Nanobody variants against a bacterial MnmC-like methyltransferase domain

The target is a bacterial MnmC-like methyltransferase domain-containing protein, and the sequence shown may be just one domain of it. The binding site spans several strands and their neighboring loops, mixing aromatic and aliphatic patches with charged side chains. The binder is a nanobody of 120 residues.

Target sequence: MKRELVKTADGSTTIYLPEWNEHYHSSHGALQEAQHVFIKHGLNPKSGDYLTIFEMGFGTGLNALLTYFASEKRNQYIHYIGLEAFPPSAEEIEGMNYTSFTRDEEAVEVFKKMHQVEWNVAREISEHFVLEKVGKQIQELEMGKETIDLCYYDAFGPRVQPELWTPEIFQKIYDWLSPGGVLVTYCAKGQVKRDLKSVGFEVTSLPGPPGKREMTKAVKKLF

Starting nanobody: QVQLVESGGGLVQAGGSLRLSCAASGSTSSIALMGWYRQAPGKQRELVAAINKFGKTYYGDFVKGRFTISRGNAKNTVYLQMNSLSVEDTAVYYCAASRTLPGIVNADYWGQGTQVTVSS

Predicted complex (target, then binder):
Amino acid sequence: MKRELVKTADGSTTIYLPEWNEHYHSSHGALQEAQHVFIKHGLNPKSGDYLTIFEMGFGTGLNALLTYFASEKRNQYIHYIGLEAFPPSAEEIEGMNYTSFTRDEEAVEVFKKMHQVEWNVAREISEHFVLEKVGKQIQELEMGKETIDLCYYDAFGPRVQPELWTPEIFQKIYDWLSPGGVLVTYCAKGQVKRDLKSVGFEVTSLPGPPGKREMTKAVKKLF
Amino acid sequence: QVQLVESGGGLVQAGGSLRLSCAASGSTSSIALMGWYRQAPGKQRELVAAINKFGKTYYGDFVKGRFTISRGNAKNTVYLQMNSLSVEDTAVYYCAASRTLPGIVNADYWGQGTQVTVSS
């Protein structure tokens, strides 16, 4: 699959897939979308000292980078599992400018380390953050029941990858989530919300990031 | 690469307690998850408990608060405190370790196992 680096409206860089006419993140701003959907509505409401986070669609690592800094400020220990079937190349990673919108010194070093660590093995990024990059398709991934607390669902949309937005996939994630666990996604399509409900989630539509009206939050009940 | 040695198994009366221990040696810095699995005769191996680098714990459904996994002062030892034992807990208990969290379903390293037998 061919990939191209492009600049979004907020000056950040994302990956464009010419064969699908699709970006990894919104064309309005990769940083703004990640901050709104995954940090504000995903991470920030979680109060536990120890969180396991599963990301469907690791991509460039932007969500992991933002989570690293947000969780550090809150004294949280994070085990971050980023799933990606099509890892970015070293050239694509080197061309990204996500750190221009955070504190450059530490962000540059953390970003480099996240991309330097081995795939398919858990690696310490810091004493508070373990990153596990998994190079598989979600259909082939098995995880233990109730092992994750939060899911960032950041795959390409249903138009491009409809096989990733099915009740079967959502059932896997539901089973992996602990009671009270949360899935957040930029996608707000009605069929996606109905499919999430069908596997047991309580689904809420929330205000979307800039350029989008809505986002989706799905919760696995405590009971 | 990683060696796991269990101890603490044996015979106990129903309602009793046992404490299992597992010491890891070798390339232990790469371990993300350590835990205990069990296999009764004619049954599939199942998760009992696991603990990650940060001390977060995971338990099989059947545990129901009766067992507690903990880590020793050195990161290379884990313990399983088993209370309120019943005959259904009779099994070989295996220490296991993985370099990944998904490895909770299929660990990378296994001990030889220790027998736990609960008499009525």

At the start, the nanobody's CDR2 loop lies against target Tyr50, Tyr77 and Asp149, while its CDR3 loop runs from target Val121 past Glu132 to Met143. Each mutant is made from, and compared with, the baseline, meaning the best design so far. All structures and outcomes here are computed predictions that no experiment has verified.

1. What does Leu101→Ser + Ile104→Asn do to binding? Prediction: It weakens binding greatly. In the baseline's CDR3, Leu101 rests against target Thr52 and Ile81, and Ile104 against target Thr147. With small polar groups in their place, the mutant cannot be positioned reliably on the target. Lost hydrophobic contact is a likely cause, though neither change can be singled out. The starting design remains the baseline.

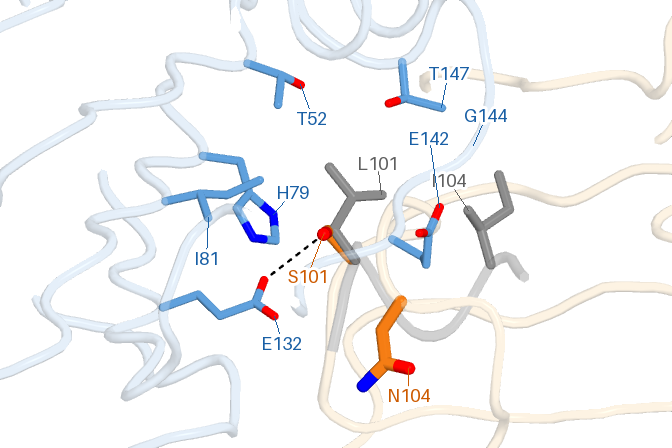
Leu101→Ser + Ile104→Asn, with old side chains in gray, new ones in orange, and target residues including Thr52, Ile81 and Thr147 in blue. In every panel, a dashed line is a polar contact in that particular model; the text follows the consensus of the predictions, so the two can differ.

2. Give a verdict on Pro102→Asp + Ile104→Tyr: tighter, looser, or the same binding? Prediction: Much looser. Pro102 in CDR3 sits against target Glu132, Leu141 and Met143. Aspartate would bring a negative charge beside that glutamate, and tyrosine may be too bulky where Ile104 meets target Thr147. These are inferences, because no dependable bound structure emerges. Neither change is kept.

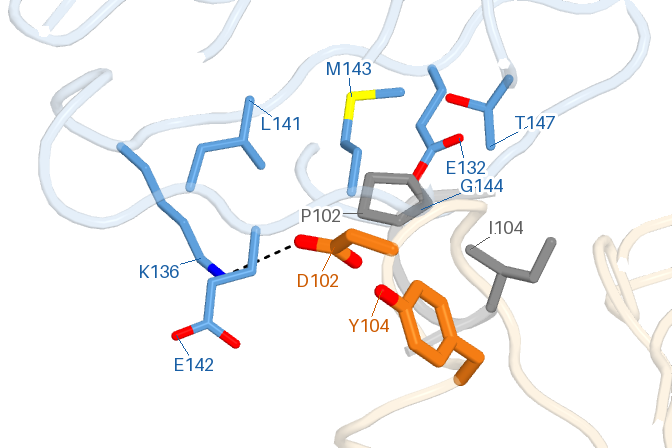
Pro102→Asp + Ile104→Tyr, with target Glu132, Leu141, Met143 and Thr147.

3. If we introduce Lys56→Arg + Pro102→Ser, should we expect the binder to improve? Prediction: Yes, improvement is expected. In CDR2, Arg56 keeps the salt bridge to target Asp149 and trades contact with target Tyr50 for a hydrogen bond to Thr52. Ser102 gives up target Leu141 but stays against Met143 and hydrogen-bonds to Glu132 through both backbone and side chain. Proline has no backbone NH to donate, which may explain part of the gain. Nearby, Thr100 now reaches target Val121, and Leu101 reaches target His79. This mutant becomes the baseline.

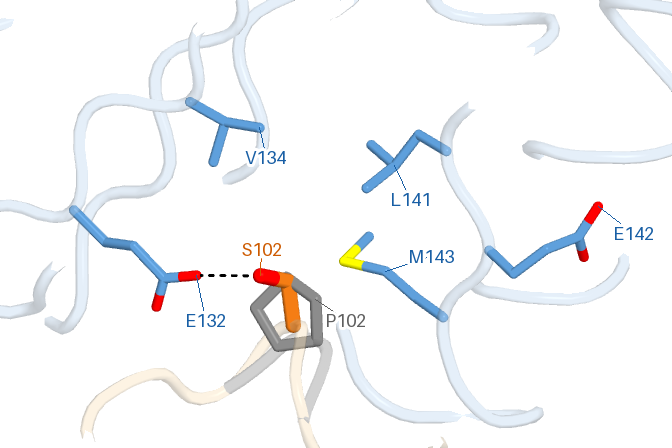
Pro102→Ser, with target Glu132, Leu141 and Met143.

4. What does Phe54→Met + Thr100→Tyr do to binding? Prediction: It weakens binding sharply. The ring of Phe54 in CDR2 nestles among target Tyr50, Tyr77, Ile78, His128 and Val130, and flexible methionine loses Ile78 and His128 from that set. Tyr100 in CDR3 keeps target Val121 and Glu132 and adds Asn120, but its neighbor Leu101 parts from target Thr52. A poorer fit in either loop could be responsible. The baseline stands.

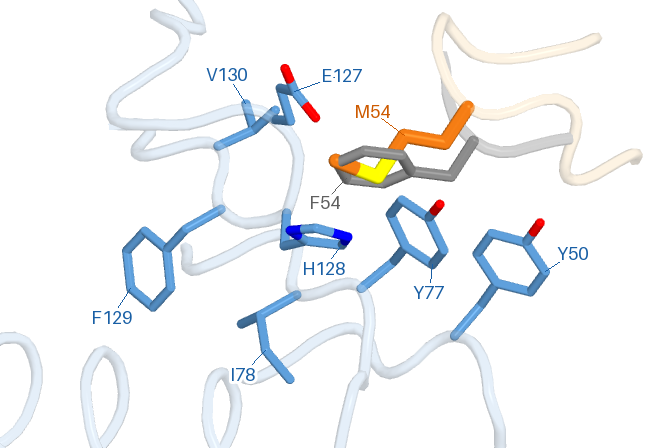
Phe54→Met, with target Tyr50, Tyr77, Ile78, His128 and Val130.

5. Give a verdict on Phe54→Tyr + Val105→Asn: tighter, looser, or the same? Prediction: About the same. Tyr54 keeps most of the ring's contacts, loses target Ile78, and hydrogen-bonds to the backbone of target Glu127 and Phe129. Nanobody Lys53 also gains a salt bridge to target Glu124. In CDR3, however, Val105 lies against target Glu142 and Met143, whereas Asn105 only grazes target Met143 and Gly144. Gains and losses may cancel, and the baseline is unchanged.

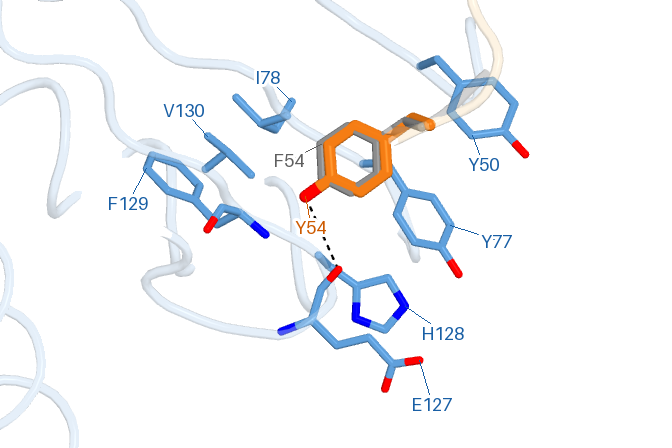
Phe54→Tyr, with target Tyr50, Tyr77, Glu127 and Phe129.

6. If we introduce Phe54→Tyr + Leu101→Thr, should we expect the binder to improve? Prediction: No, expect a steep decline. Leu101 spans target Thr52, His79 and Ile81 while its backbone hydrogen-bonds to target Glu132. The mutant has no convincing placement on the target. Since Tyr54 is tolerated in mutant 5, suspicion falls on threonine, which is shorter and more polar than leucine. Both changes are dropped.

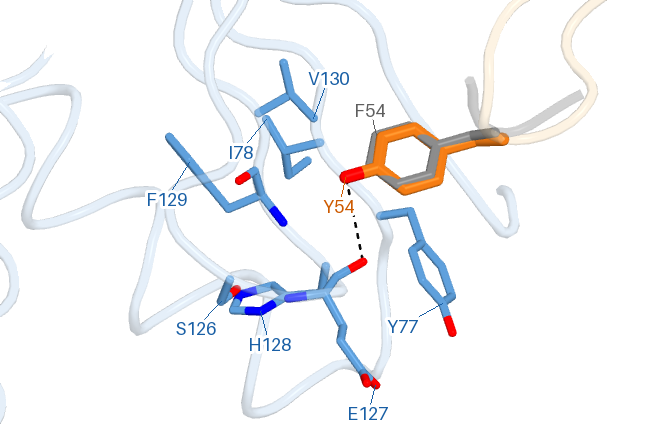
Phe54→Tyr, with target Tyr77, Ile78, His128 and Val130.

7. What does Phe54→Met + Tyr58→Phe do to binding? Prediction: It weakens binding. Of the cluster around Phe54, Met54 retains only target Tyr77. Phe58 in CDR2 leans on target Thr147 just as tyrosine does. Elsewhere, Ile104 loses target Thr147 and Thr100 gains target Asn120. Methionine again covers less of the aromatic patch, suggesting that a flat ring suits it better. The baseline stays.

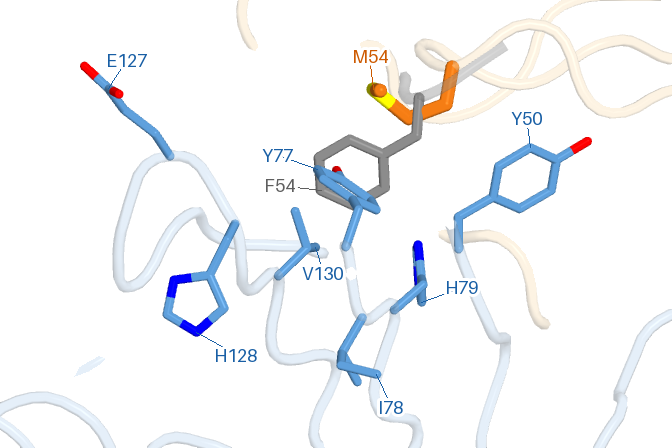
Phe54→Met, with target Tyr50, Tyr77, Ile78 and His128.

8. Give a verdict on Ala32→Gly + Leu101→Asn: tighter, looser, or the same? Prediction: Far looser. Ala32 in CDR1 only brushes target His79 and Ala122, while Leu101 is well seated on target Thr52, His79 and Ile81. The mutant's bound arrangement is uncertain. A polar amide probably substitutes poorly for leucine on this surface, although glycine could also loosen CDR1. Neither change carries forward.

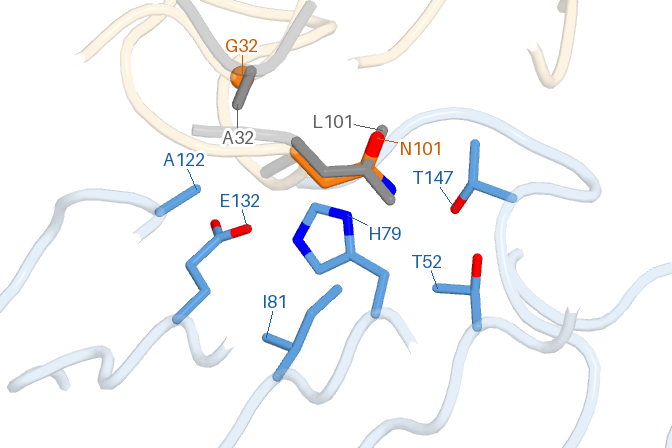
Ala32→Gly + Leu101→Asn, with target Thr52, His79, Ile81 and Ala122.

9. If we introduce Phe54→Ala + Arg56→Asn, should we expect the binder to improve? Prediction: No, expect a large decline. Alanine removes the ring that fits against target Tyr50 and Tyr77, and neutral asparagine cannot replace the salt bridge from Arg56 to target Asp149. No trustworthy complex results, plausibly because CDR2 loses both its hydrophobic and its charged foothold. Mutant 3 remains the baseline.

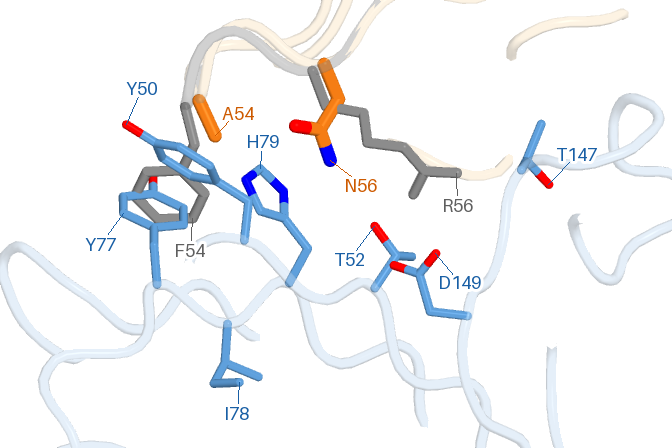
Phe54→Ala + Arg56→Asn, with target Tyr50, Thr52, Tyr77 and Asp149.

10. What does Tyr58→Phe + Ser102→Val do to binding? Prediction: It strengthens binding. Val102 gives up serine's side-chain hydrogen bond to target Glu132 but keeps the backbone one, and it meets target Leu141 as well as Met143. It thus seems to combine proline's nonpolar contact with serine's backbone NH. Phe58 stays against target Thr147 without the hydroxyl, and Arg99 in CDR3 gains a salt bridge to target Glu118. Both changes enter the baseline.

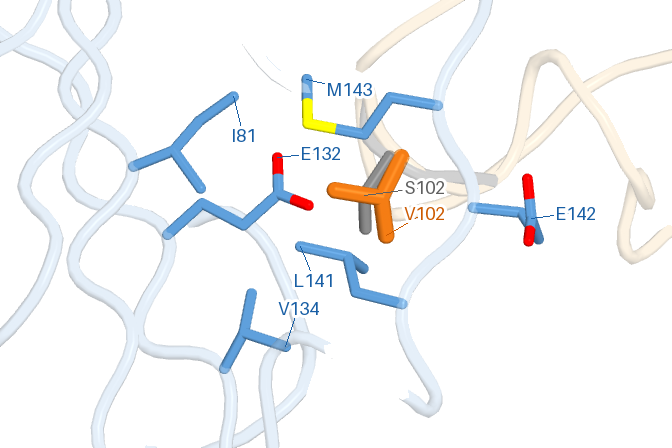
Ser102→Val, with target Glu132, Leu141 and Met143.

11. Give a verdict on Phe58→His + Val102→Thr: tighter, looser, or the same? Prediction: Looser. His58 still touches target Thr147. Thr102 keeps valine's contacts and adds target Ile81 and a side-chain hydrogen bond to Glu132. Arg56 gains a hydrogen bond to target Ser178, while Arg99 leaves both target Glu118 and the like-charged Arg123. These contacts do not readily explain the decline, though burying more polar groups may carry a cost. The baseline holds.

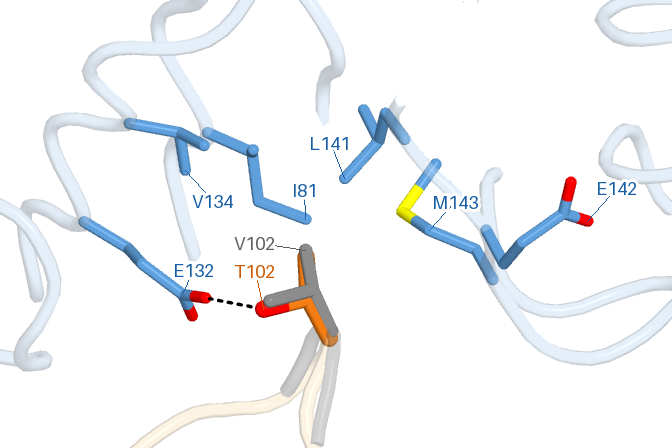
Val102→Thr, with target Ile81, Glu132, Leu141 and Met143.

12. If we introduce Arg56→Lys + Phe58→Arg, should we expect the binder to improve? Prediction: No, expect a severe decline. Lys56 keeps the salt bridge to target Asp149 but not the hydrogen bond to Thr52. Arg58 lies against target Gly144 instead of Thr147. Although Leu101 picks up target Thr147, Ile104 loses it, Phe54 loses target His128, and Arg99 loses target Glu118. Replacing a ring with a long, charged chain may unsettle the surrounding interface. This mutant is set aside.

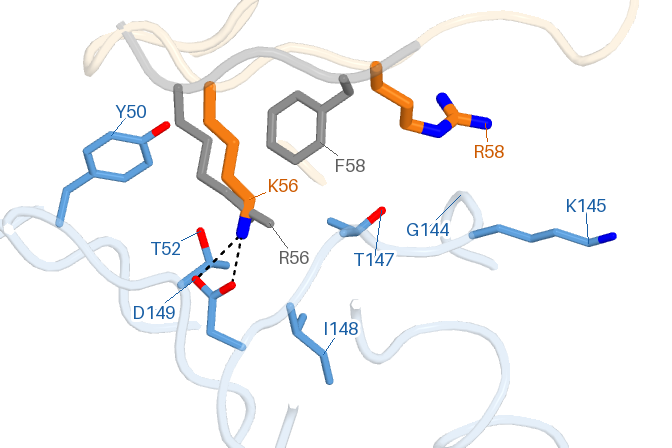
Arg56→Lys + Phe58→Arg, with target Thr52, Gly144, Thr147 and Asp149.

13. What does Thr100→Val + Leu101→Phe do to binding? Prediction: It weakens binding greatly. In the baseline, Thr100 lies against target Val121 and Glu132, and Leu101 against target Thr52, His79 and Ile81. The mutant finds no clear way to sit on the target. Valine keeps threonine's shape but lacks its hydroxyl, while phenylalanine may be too large for leucine's place, so hydrophobicity alone appears insufficient. Mutant 10 remains the baseline.

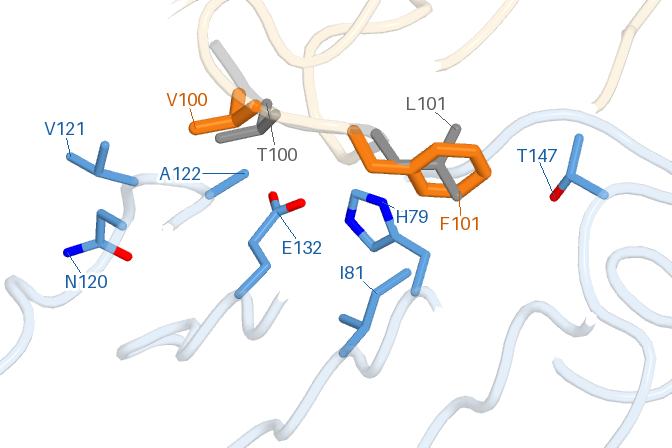
Thr100→Val + Leu101→Phe, with target His79, Ile81, Val121 and Glu132.

14. Give a verdict on Arg56→Lys + Ala107→Pro: tighter, looser, or the same? Prediction: Tighter. Lys56 again pairs with target Asp149 and loses the hydrogen bond to Thr52. Position 107 in CDR3 makes no lasting target contact as either residue, and Arg99 loses both its salt bridge to target Glu118 and its unfavorable closeness to Arg123. The contacts leave the gain unexplained, though proline may stiffen CDR3 in a useful shape. Lysine's acceptability here points to Arg58 as the likelier problem in mutant 12. Both changes are kept.

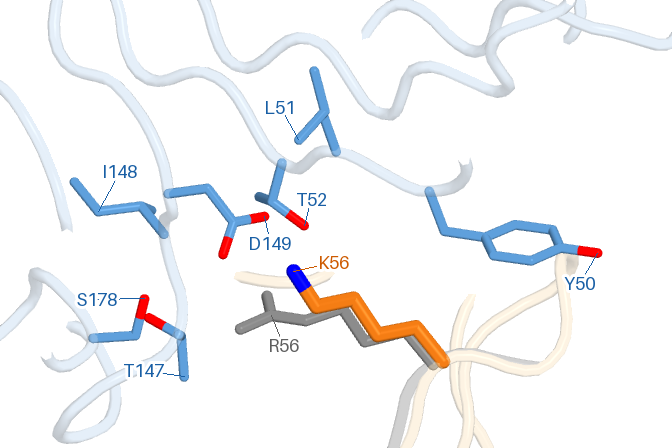
Arg56→Lys, with target Tyr50, Thr52 and Asp149.

Mutant 14 is the best of the series and is predicted to bind far better than the start. Its net changes are Tyr58→Phe + Pro102→Val + Ala107→Pro, with position 56 back at lysine.

Final nanobody: QVQLVESGGGLVQAGGSLRLSCAASGSTSSIALMGWYRQAPGKQRELVAAINKFGKTFYGDFVKGRFTISRGNAKNTVYLQMNSLSVEDTAVYYCAASRTLVGIVNPDYWGQGTQVTVSS

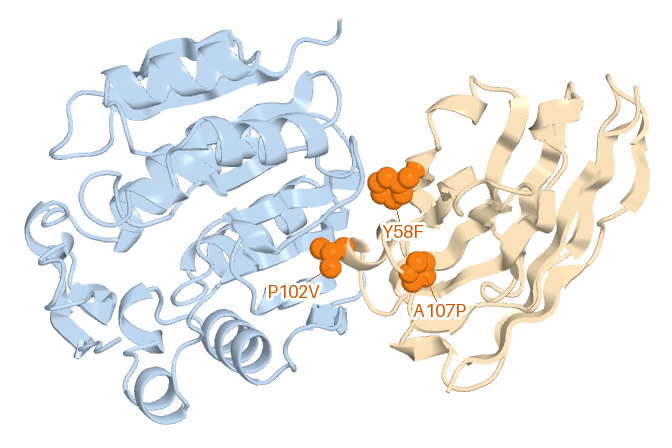
The whole final complex, with the target in pale blue, the nanobody in pale orange, and side chains that differ from the start as orange spheres.

Because the changes come in pairs, this target's preferences at single positions are inferences. In CDR2, the predictions favor an aromatic ring at 54 for the patch around target Tyr50 and Tyr77, lysine or arginine at 56 for target Asp149, and phenylalanine or tyrosine at 58 against target Thr147. Framework Asp61 adds a salt bridge to target Lys145.

In CDR3, they favor leucine at 101 against target Thr52, His79 and Ile81, and a compact nonpolar residue such as valine at 102 against target Leu141 and Met143, with both backbones hydrogen-bonded to target Glu132. The best design also keeps Arg99 and Thr100 beside target Val121, Ile104 on target Thr147 and Val105 on target Glu142 and Met143, with proline at 107 outside the interface.

The predictions argue most consistently against replacing nanobody Leu101, whether with a polar residue or a larger ring. They also disfavor mutants that remove the ring at 54, remove the positive charge at 56, put histidine or arginine at 58, put aspartate or threonine at 102, or exchange Ile104 for asparagine or tyrosine.